Mutating a nanobody against an Arsenicicoccus acetyltransferase

The target is a GNAT family N-acetyltransferase from Arsenicicoccus: MTDVQVTNNPEQHRYEARIDGELAGFAEYQLTDDLAEFTHTEVDPAFEGKGVGSALARYGLDDVREQGTRKVKPTCPFIKGWIERHREYEPLVYGG

The starting nanobody, numbered sequentially along its chain, is: EVQLVESGGGLVQAGGSLRLSCVASGIIDSDSMMAWYRQPPGNERDWVATIYRDRTKYADSVKGRFTVSRDNAKNTLYLQMNSLEPEDTATYYCWDGRNSIWGQGTLVTVSS

Computed backbone of the complex, before any changes:
Amino acid sequence: MTDVQVTNNPEQHRYEARIDGELAGFAEYQLTDDLAEFTHTEVDPAFEGKGVGSALARYGLDDVREQGTRKVKPTCPFIKGWIERHREYEPLVYGG
Amino acid sequence: EVQLVESGGGLVQAGGSLRLSCVASGIIDSDSMMAWYRQPPGNERDWVATIYRDRTKYADSVKGRFTVSRDNAKNTLYLQMNSLEPEDTATYYCWDGRNSIWGQGTLVTVSS
């Protein structure tokens, strides 16, 4: 089973996914005091089909929820679609 | 708007070498993942190589023979192909992960 490890890199404004120490993808964000906007997600084609995008989405959304200070604005199509399939995260989304 | 244009394809004998270029017509984020794919005749498009910053990865079928590189000053991605085999015959495509765009492709034909 592939073990995808996700960390937050605040200096680069992104969550980073690694497999066996190699960068497999990232999810970029922009923060204000009350919003975390997920703007772009990239997955290295070498790691396609290994759950990298889902790991980034879950970890990133969980991290925002645990911090408790921000709502999510999912402008990235991947994260937006992922939330639509994982409706338990909808309360975290900025309703506007 | 960014467009990608591949060049450098052609006919080459087995054992030969070719260098493909992919020139971006707009500003490419220097922190973008970029890749080469290839589509053999009658087959699906296959991943060949990825470059991100100073990291490269290769499909097993090309490892040791192909080298991907990038010149950010020229907005150009390269694929150096050595020890070419007939199985390397394909249309080669450049891909930019930031903009999720493809080039139009350049045909490489390797004859025995």
């Amino acid at each position: 089973m592939t073990d995808v490890q996700v960390t937050n890199n605040p200096e680069q404004h992104r969550y980073e996914a690694r497999i066996d120490g190699e960068l497999a993808g990232f999810a970029e964000y922009q923060l204000t005091d009350d919003l975390a906007e997920f703007t772009h997600t990239e997955v290295d084609p070498a790691f396609e089909g290994k759950g990298v995008g889902s790991a980034l989405a879950r970890y990133g959304l969980d991290d925002v929820r645990e911090q408790g200070t921000r709502k999510v604005k999912p402008t990235c199509p991947f994260i937006k679609g992922w939330i639509e399939r994982h409706r338990e995260y909808e309360p975290l989304v900025y309703g506007g | 708007e960014v467009q990608l244009v591949e060049s450098g394809g052609g006919l080459v004998q087995a054992g030969g070498s070719l260098r493909l270029s992919c020139v971006a017509s707009g500003i490419i984020d220097s922190d973008s993942m970029m890749a080469w794919y290839r589509q053999p005749p009658g087959n699906e498009r296959d991943w060949v190589a990825t470059i991100y910053r100073d990291r490269t990865k290769y499909a097993d079928s090309v490892k040791g023979r192909f080298t991907v590189s990038r010149d950010n000053a020229k907005n150009t991605l390269y694929l150096q192909m050595n020890s070419l085999e007939p199985e390397d015959t394909a249309t080669y495509y450049c891909w930019d992960g930031r903009n999720s765009i493809w080039g139009q492709g350049t045909l490489v034909t390797v004859s025995s």

All complexes here are modeled, so both the structures and the binding outcomes are predictions rather than measurements.

The first step, Y52N in CDR2, is predicted to be harmless. The binder's Tyr52 hydrogen bonds to target Arg14 and rests on Leu23 and Phe26, whereas the short asparagine only grazes Leu23 and Asp44. Binder Arg98 also loses its salt bridge to target Glu42, though new contacts from CDR1 may compensate. The starting design remains the template, the best design so far, on which each mutation is made.

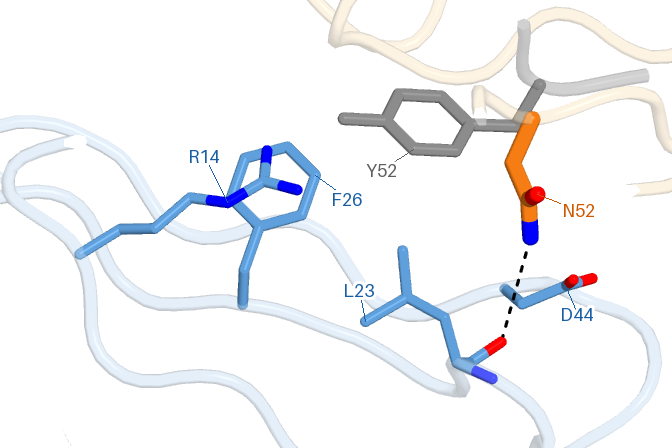
Y52N near target Arg14, Leu23, Phe26 and Asp44, with the old side chain gray, the new one orange and target residues blue. The close-ups each come from a single predicted structure, whose polar contacts are dashed; a bond that most other predictions lack is treated as absent in the text.

R55Y, also in CDR2, is predicted to be very harmful. Arg55 forms a salt bridge with target Asp44, and with tyrosine the nanobody has no reliable placement. Trading a flexible cation for a neutral ring probably suits this acidic patch poorly.

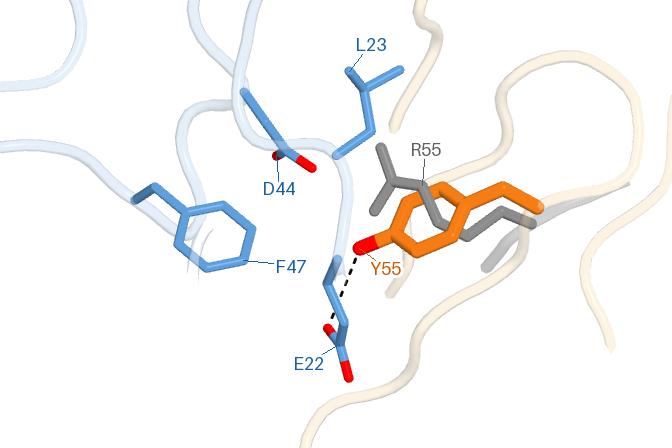
R55Y beside target Glu22, Leu23, Asp44 and Phe47.

For R53W in the same loop, the prediction is neutral. Arg53 hydrogen bonds to target Gln12 but also lies near the target's positive Arg14. Tryptophan makes no lasting contact, so the lost bond and the relieved repulsion may cancel. The template keeps arginine.

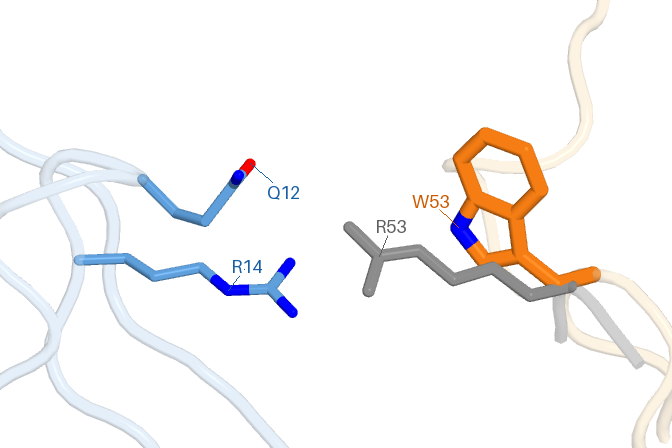
R53W with target Gln12 and Arg14.

In CDR3, G97L is predicted to do serious harm. Gly97 just brushes target His40 and Glu42, and the leucine variant yields no dependable complex. A bulky hydrophobic group is probably hard to fit against that carboxylate.

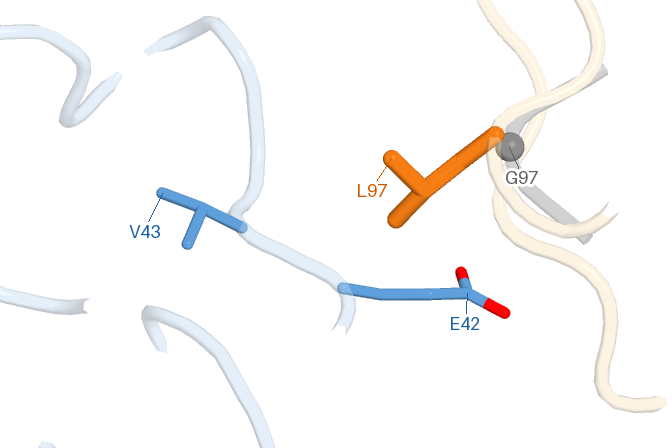
G97L overlaid on the template's pose, by target Glu42 and Val43.

G97S is predicted to be helpful. Serine lies against target Glu42 and hydrogen bonds to it, a natural role for a small hydroxyl donor where glycine offers no side chain. Although binder Met33 loses touch with target Phe26, Ser97 joins the template.

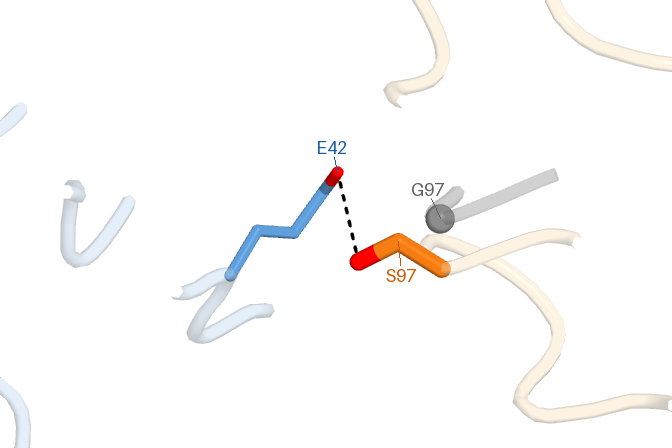
G97S next to target Glu42.

Back in CDR2, Y52H is predicted to be strongly harmful. Histidine still touches target Phe26 but gives up tyrosine's bond to Arg14 and its contact with Leu23. Binder Arg55 also loses a hydrogen bond it now makes to the Leu23 backbone. These losses may contribute, although asparagine was tolerated on the earlier template without tyrosine's contacts.

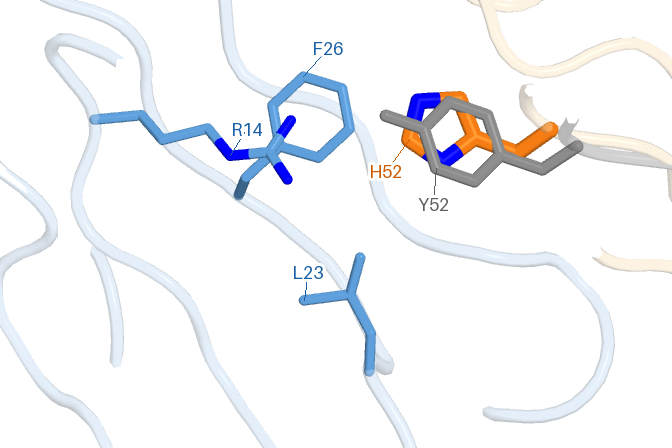
Y52H among target Arg14, Leu23 and Phe26.

The prediction for K57W, further along CDR2, is very harmful. Lys57 pairs with target Glu22 and lies across Ala46 and Phe47, while the tryptophan variant cannot be placed with confidence. The large indole may be too much for a site bordered by carboxylates.

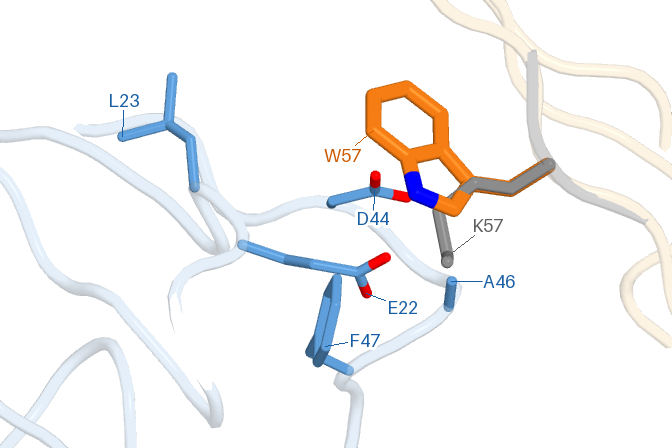
K57W overlaid on the template's pose, with target Glu22, Leu23, Asp44, Ala46 and Phe47.

S97D is predicted to be severely harmful. Serine's hydrogen bond to target Glu42 gives way to a model with no trustworthy binding arrangement. Aspartate would bring one negative charge up to another, so repulsion is the likely cause.

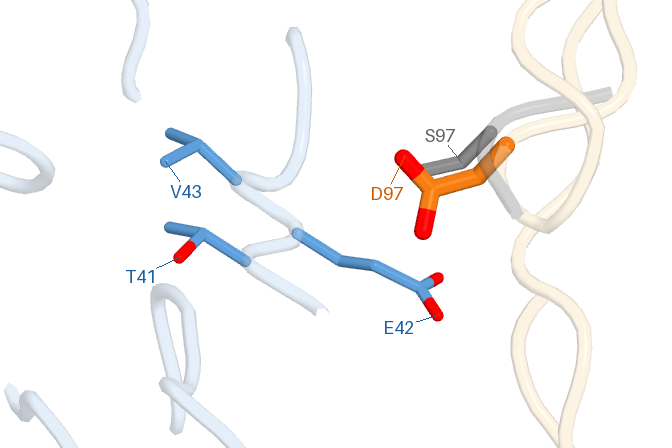
S97D overlaid on the template's pose, near target Thr41, Glu42 and Val43.

With Y52V, the predicted harm is large, and no convincing complex emerges. Valine has neither the hydroxyl that bonds to target Arg14 nor the ring that spans Leu23 and Phe26. Since asparagine lacks tyrosine's reach too, size alone is an incomplete explanation.

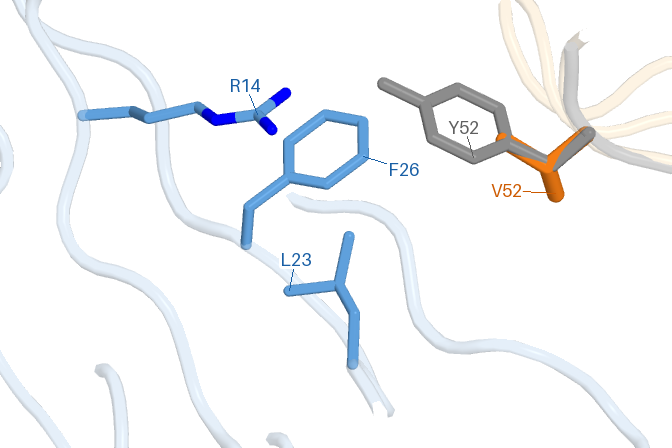
Y52V overlaid on the template's pose, facing target Arg14, Leu23 and Phe26.

K57H is predicted to help. Lysine's salt bridge to target Glu22 is replaced by hydrogen bonds to both Glu22 and Asp44, while the packing against Ala46 and Phe47 survives. Binder Arg55 also settles onto target Leu23. A compact ring with two nitrogens appears well suited to linking these acids, which tryptophan's single nitrogen would struggle to do. The template now carries His57 and Ser97.

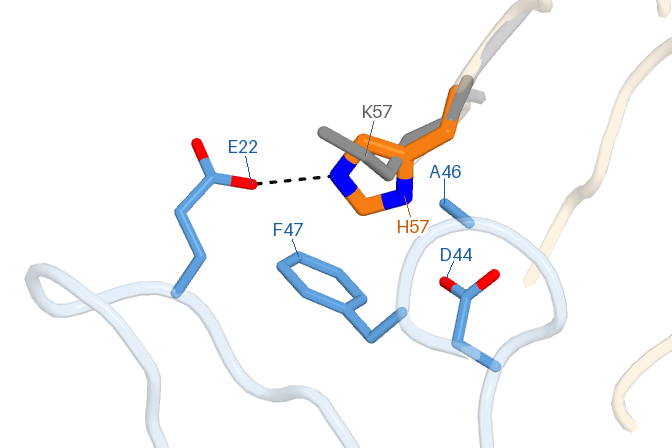
K57H with target Glu22, Asp44, Ala46 and Phe47.

In CDR1, M33L is predicted to be highly harmful. Met33 lies on target Val43 and Asp44, whereas leucine shifts to Asp44 and Pro45. Binder Arg98 also loses its packing on target His40 and its salt bridge to Glu42. The side chains are similarly hydrophobic, so shape probably matters, with effects reaching CDR3.

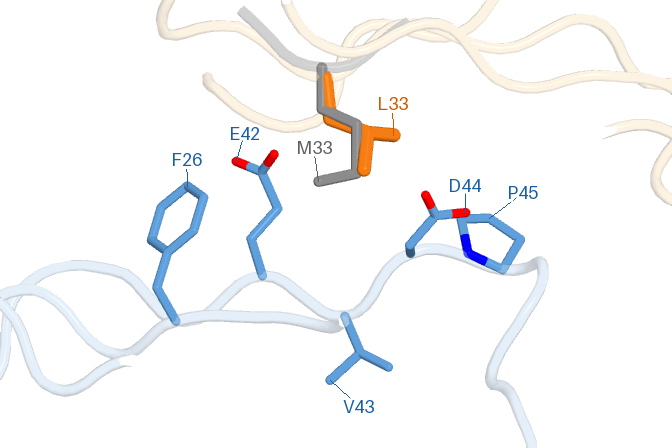
M33L along target Phe26, Glu42, Val43, Asp44 and Pro45.

R53W, made on the current template, is predicted to be very harmful. Here Arg53 is merely close to target Arg14, and tryptophan again finds no stable partner. Elsewhere, binder Arg55 comes off target Leu23 and Arg98 off His40, while binder Asp31 pairs with Arg14 but nears the like-charged Glu28. The local contacts do not explain why a once neutral mutation now costs so much.

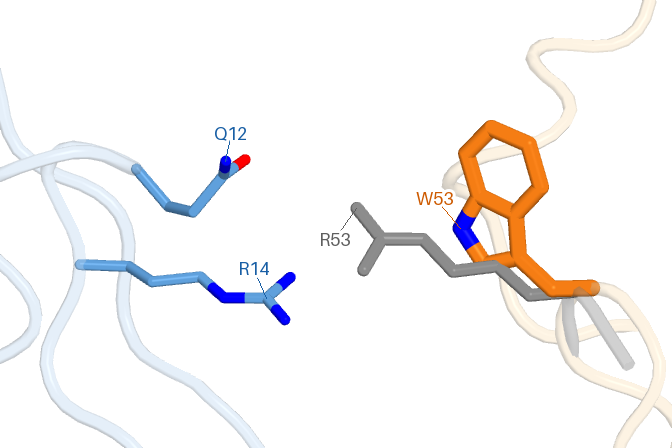
R53W in the template carrying His57 and Ser97, near target Gln12 and Arg14.

Y52I is predicted to cause major harm. Isoleucine only skims target Leu23 and Asp44, abandoning tyrosine's hold on Arg14 and Phe26. Binder Arg55 loses its bond to the Leu23 backbone, and framework Tyr37 and CDR3 Trp95 both leave target Pro45. CDR1 gains contacts, but the disturbance seems to spread well beyond the mutation.

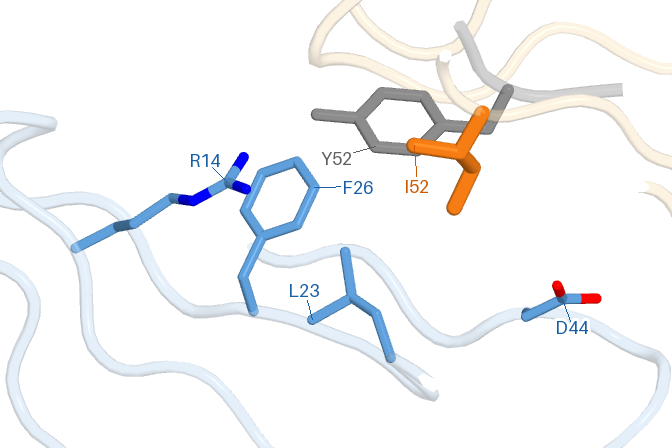
Y52I with target Arg14, Leu23, Phe26 and Asp44.

R53L is predicted to be harmless. Leucine removes the positive charge near target Arg14 but makes no consistent contact itself, and binder Arg55 slips off target Leu23. This position evidently does not require a charge, and with no predicted gain, Arg53 stays.

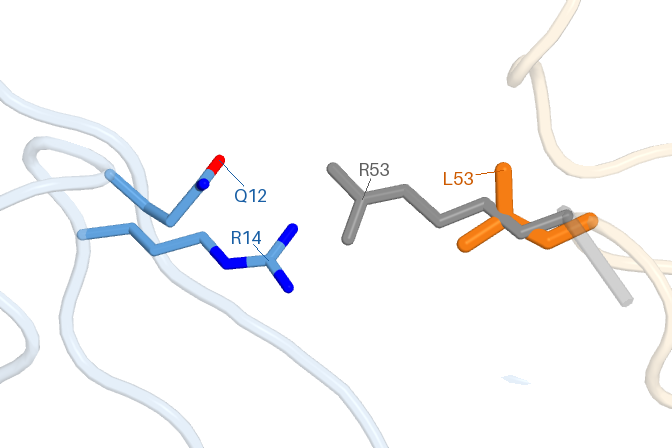
R53L beside target Gln12 and Arg14.

The prediction for M33I is essentially no change. Isoleucine preserves methionine's packing on target Val43 and Asp44, extends it to Phe26 and Glu42, and adds a backbone hydrogen bond to Glu42. Unlike leucine, it leaves binder Arg98 undisturbed. The extra contacts bring no predicted advantage, so the template retains Met33.

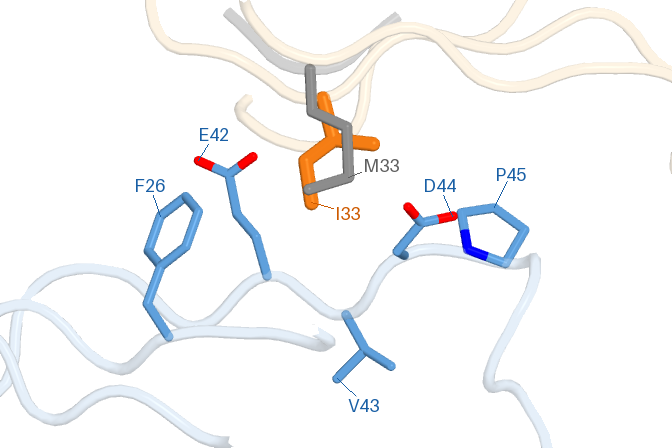
M33I against target Phe26, Glu42, Val43, Asp44 and Pro45.

M33H is predicted to be harmful. Histidine bonds to target Glu42 through both backbone and side chain and still touches Asp44, but lets go of Val43. Binder Arg98 also loses its salt bridge to Glu42. Leucine shares both losses and isoleucine neither, suggesting that they outweigh the new hydrogen bonds.

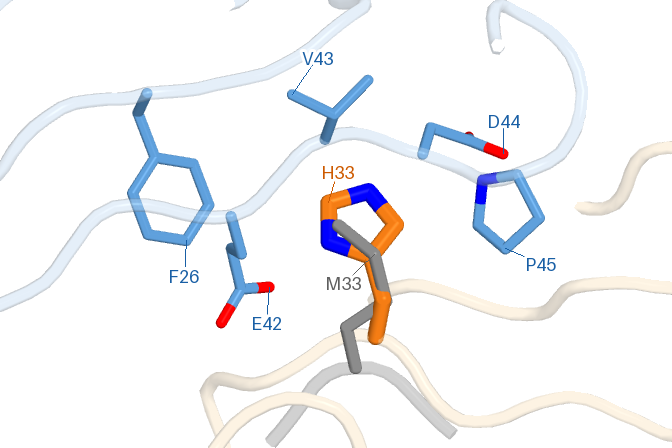
M33H near target Phe26, Glu42, Val43, Asp44 and Pro45.

For Y52W, the predicted effect is very harmful, with no well-defined complex. Tryptophan is aromatic, but it is broader than tyrosine and lacks the hydroxyl that can reach target Arg14. A ring alone does not seem sufficient over Leu23 and Phe26.

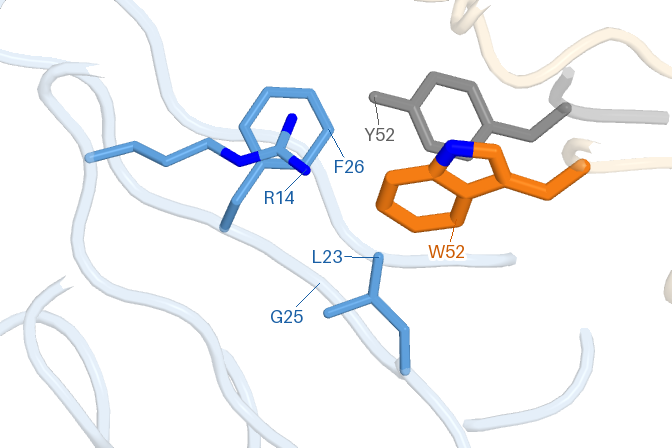
Y52W with target Arg14, Leu23, Gly25 and Phe26.

The reversion S97G is predicted to be harmful. Serine's hydrogen bond to target Glu42 disappears, leaving glycine in faint contact with His40 and Glu42. Binder Met33 picks up contacts with Glu42, apparently too little to compensate, which supports the value of the hydroxyl.

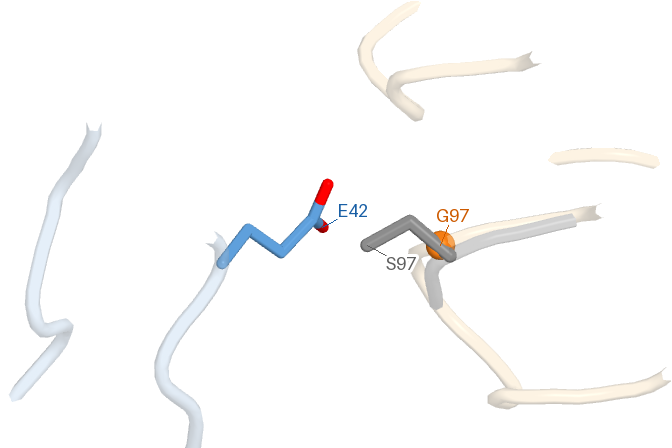
S97G next to target Glu42.

D31G in CDR1 is predicted to be helpful. Neither Asp31 in this template nor the glycine holds a persistent contact with the target, so the contacts do not explain the gain. Glycine may ease the loop's conformation, or remove a charge that approaches target Glu28 in some variants. Gly31 is carried into the template.

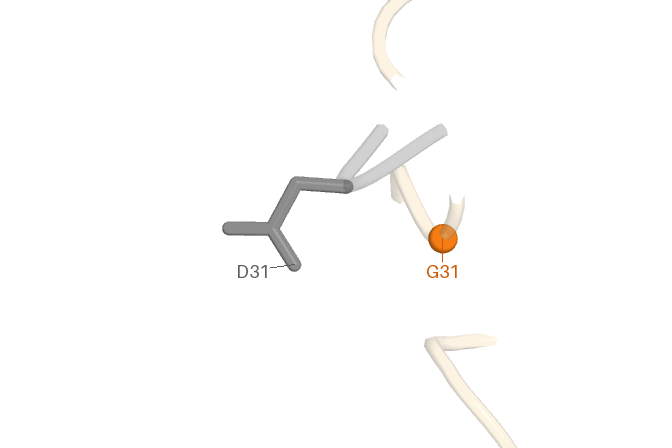
D31G, with no target residue close enough to be drawn.

The best design combines D31G, K57H and G97S, has a confidently modeled interface, and is predicted to bind far better than the start: EVQLVESGGGLVQAGGSLRLSCVASGIIDSGSMMAWYRQPPGNERDWVATIYRDRTHYADSVKGRFTVSRDNAKNTLYLQMNSLEPEDTATYYCWDSRNSIWGQGTLVTVSS

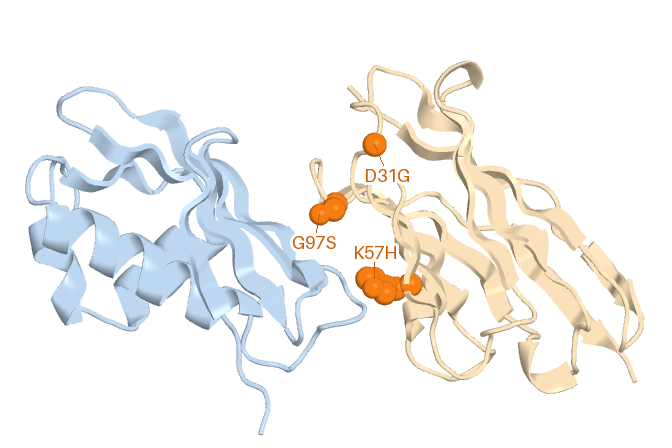
The whole final complex, with the target pale blue, the binder pale orange and the side chains that differ from the start as orange spheres.

The predictions favor a binder that meets this target's acidic residues with well-fitted hydrogen bond donors and positive charge. Binder His57 links target Glu22 and Asp44, Thr50 also bonds to Asp44, Ser97 bonds to Glu42, and Arg98 pairs with Glu28 and Glu42. Binder Tyr37, Trp47 and Trp95 provide an aromatic seat for target Pro45, although they and positions 50 and 98 were never varied.

On the binder, tyrosine is the safest choice at 52, spanning target Arg14, Leu23 and Phe26, with asparagine tolerated in its one test on the starting design. Position 33 favors methionine or isoleucine against target Asp44, position 55 favors arginine over tyrosine beside Leu23, position 53 accepts arginine or leucine, and position 31 prefers glycine to aspartate. The predictions argue against leucine or an acid at 97, leucine or histidine at 33, and histidine, valine or isoleucine at 52. They also disfavor tryptophan at 52 and 57, and at 53 once Ser97 and His57 are in place.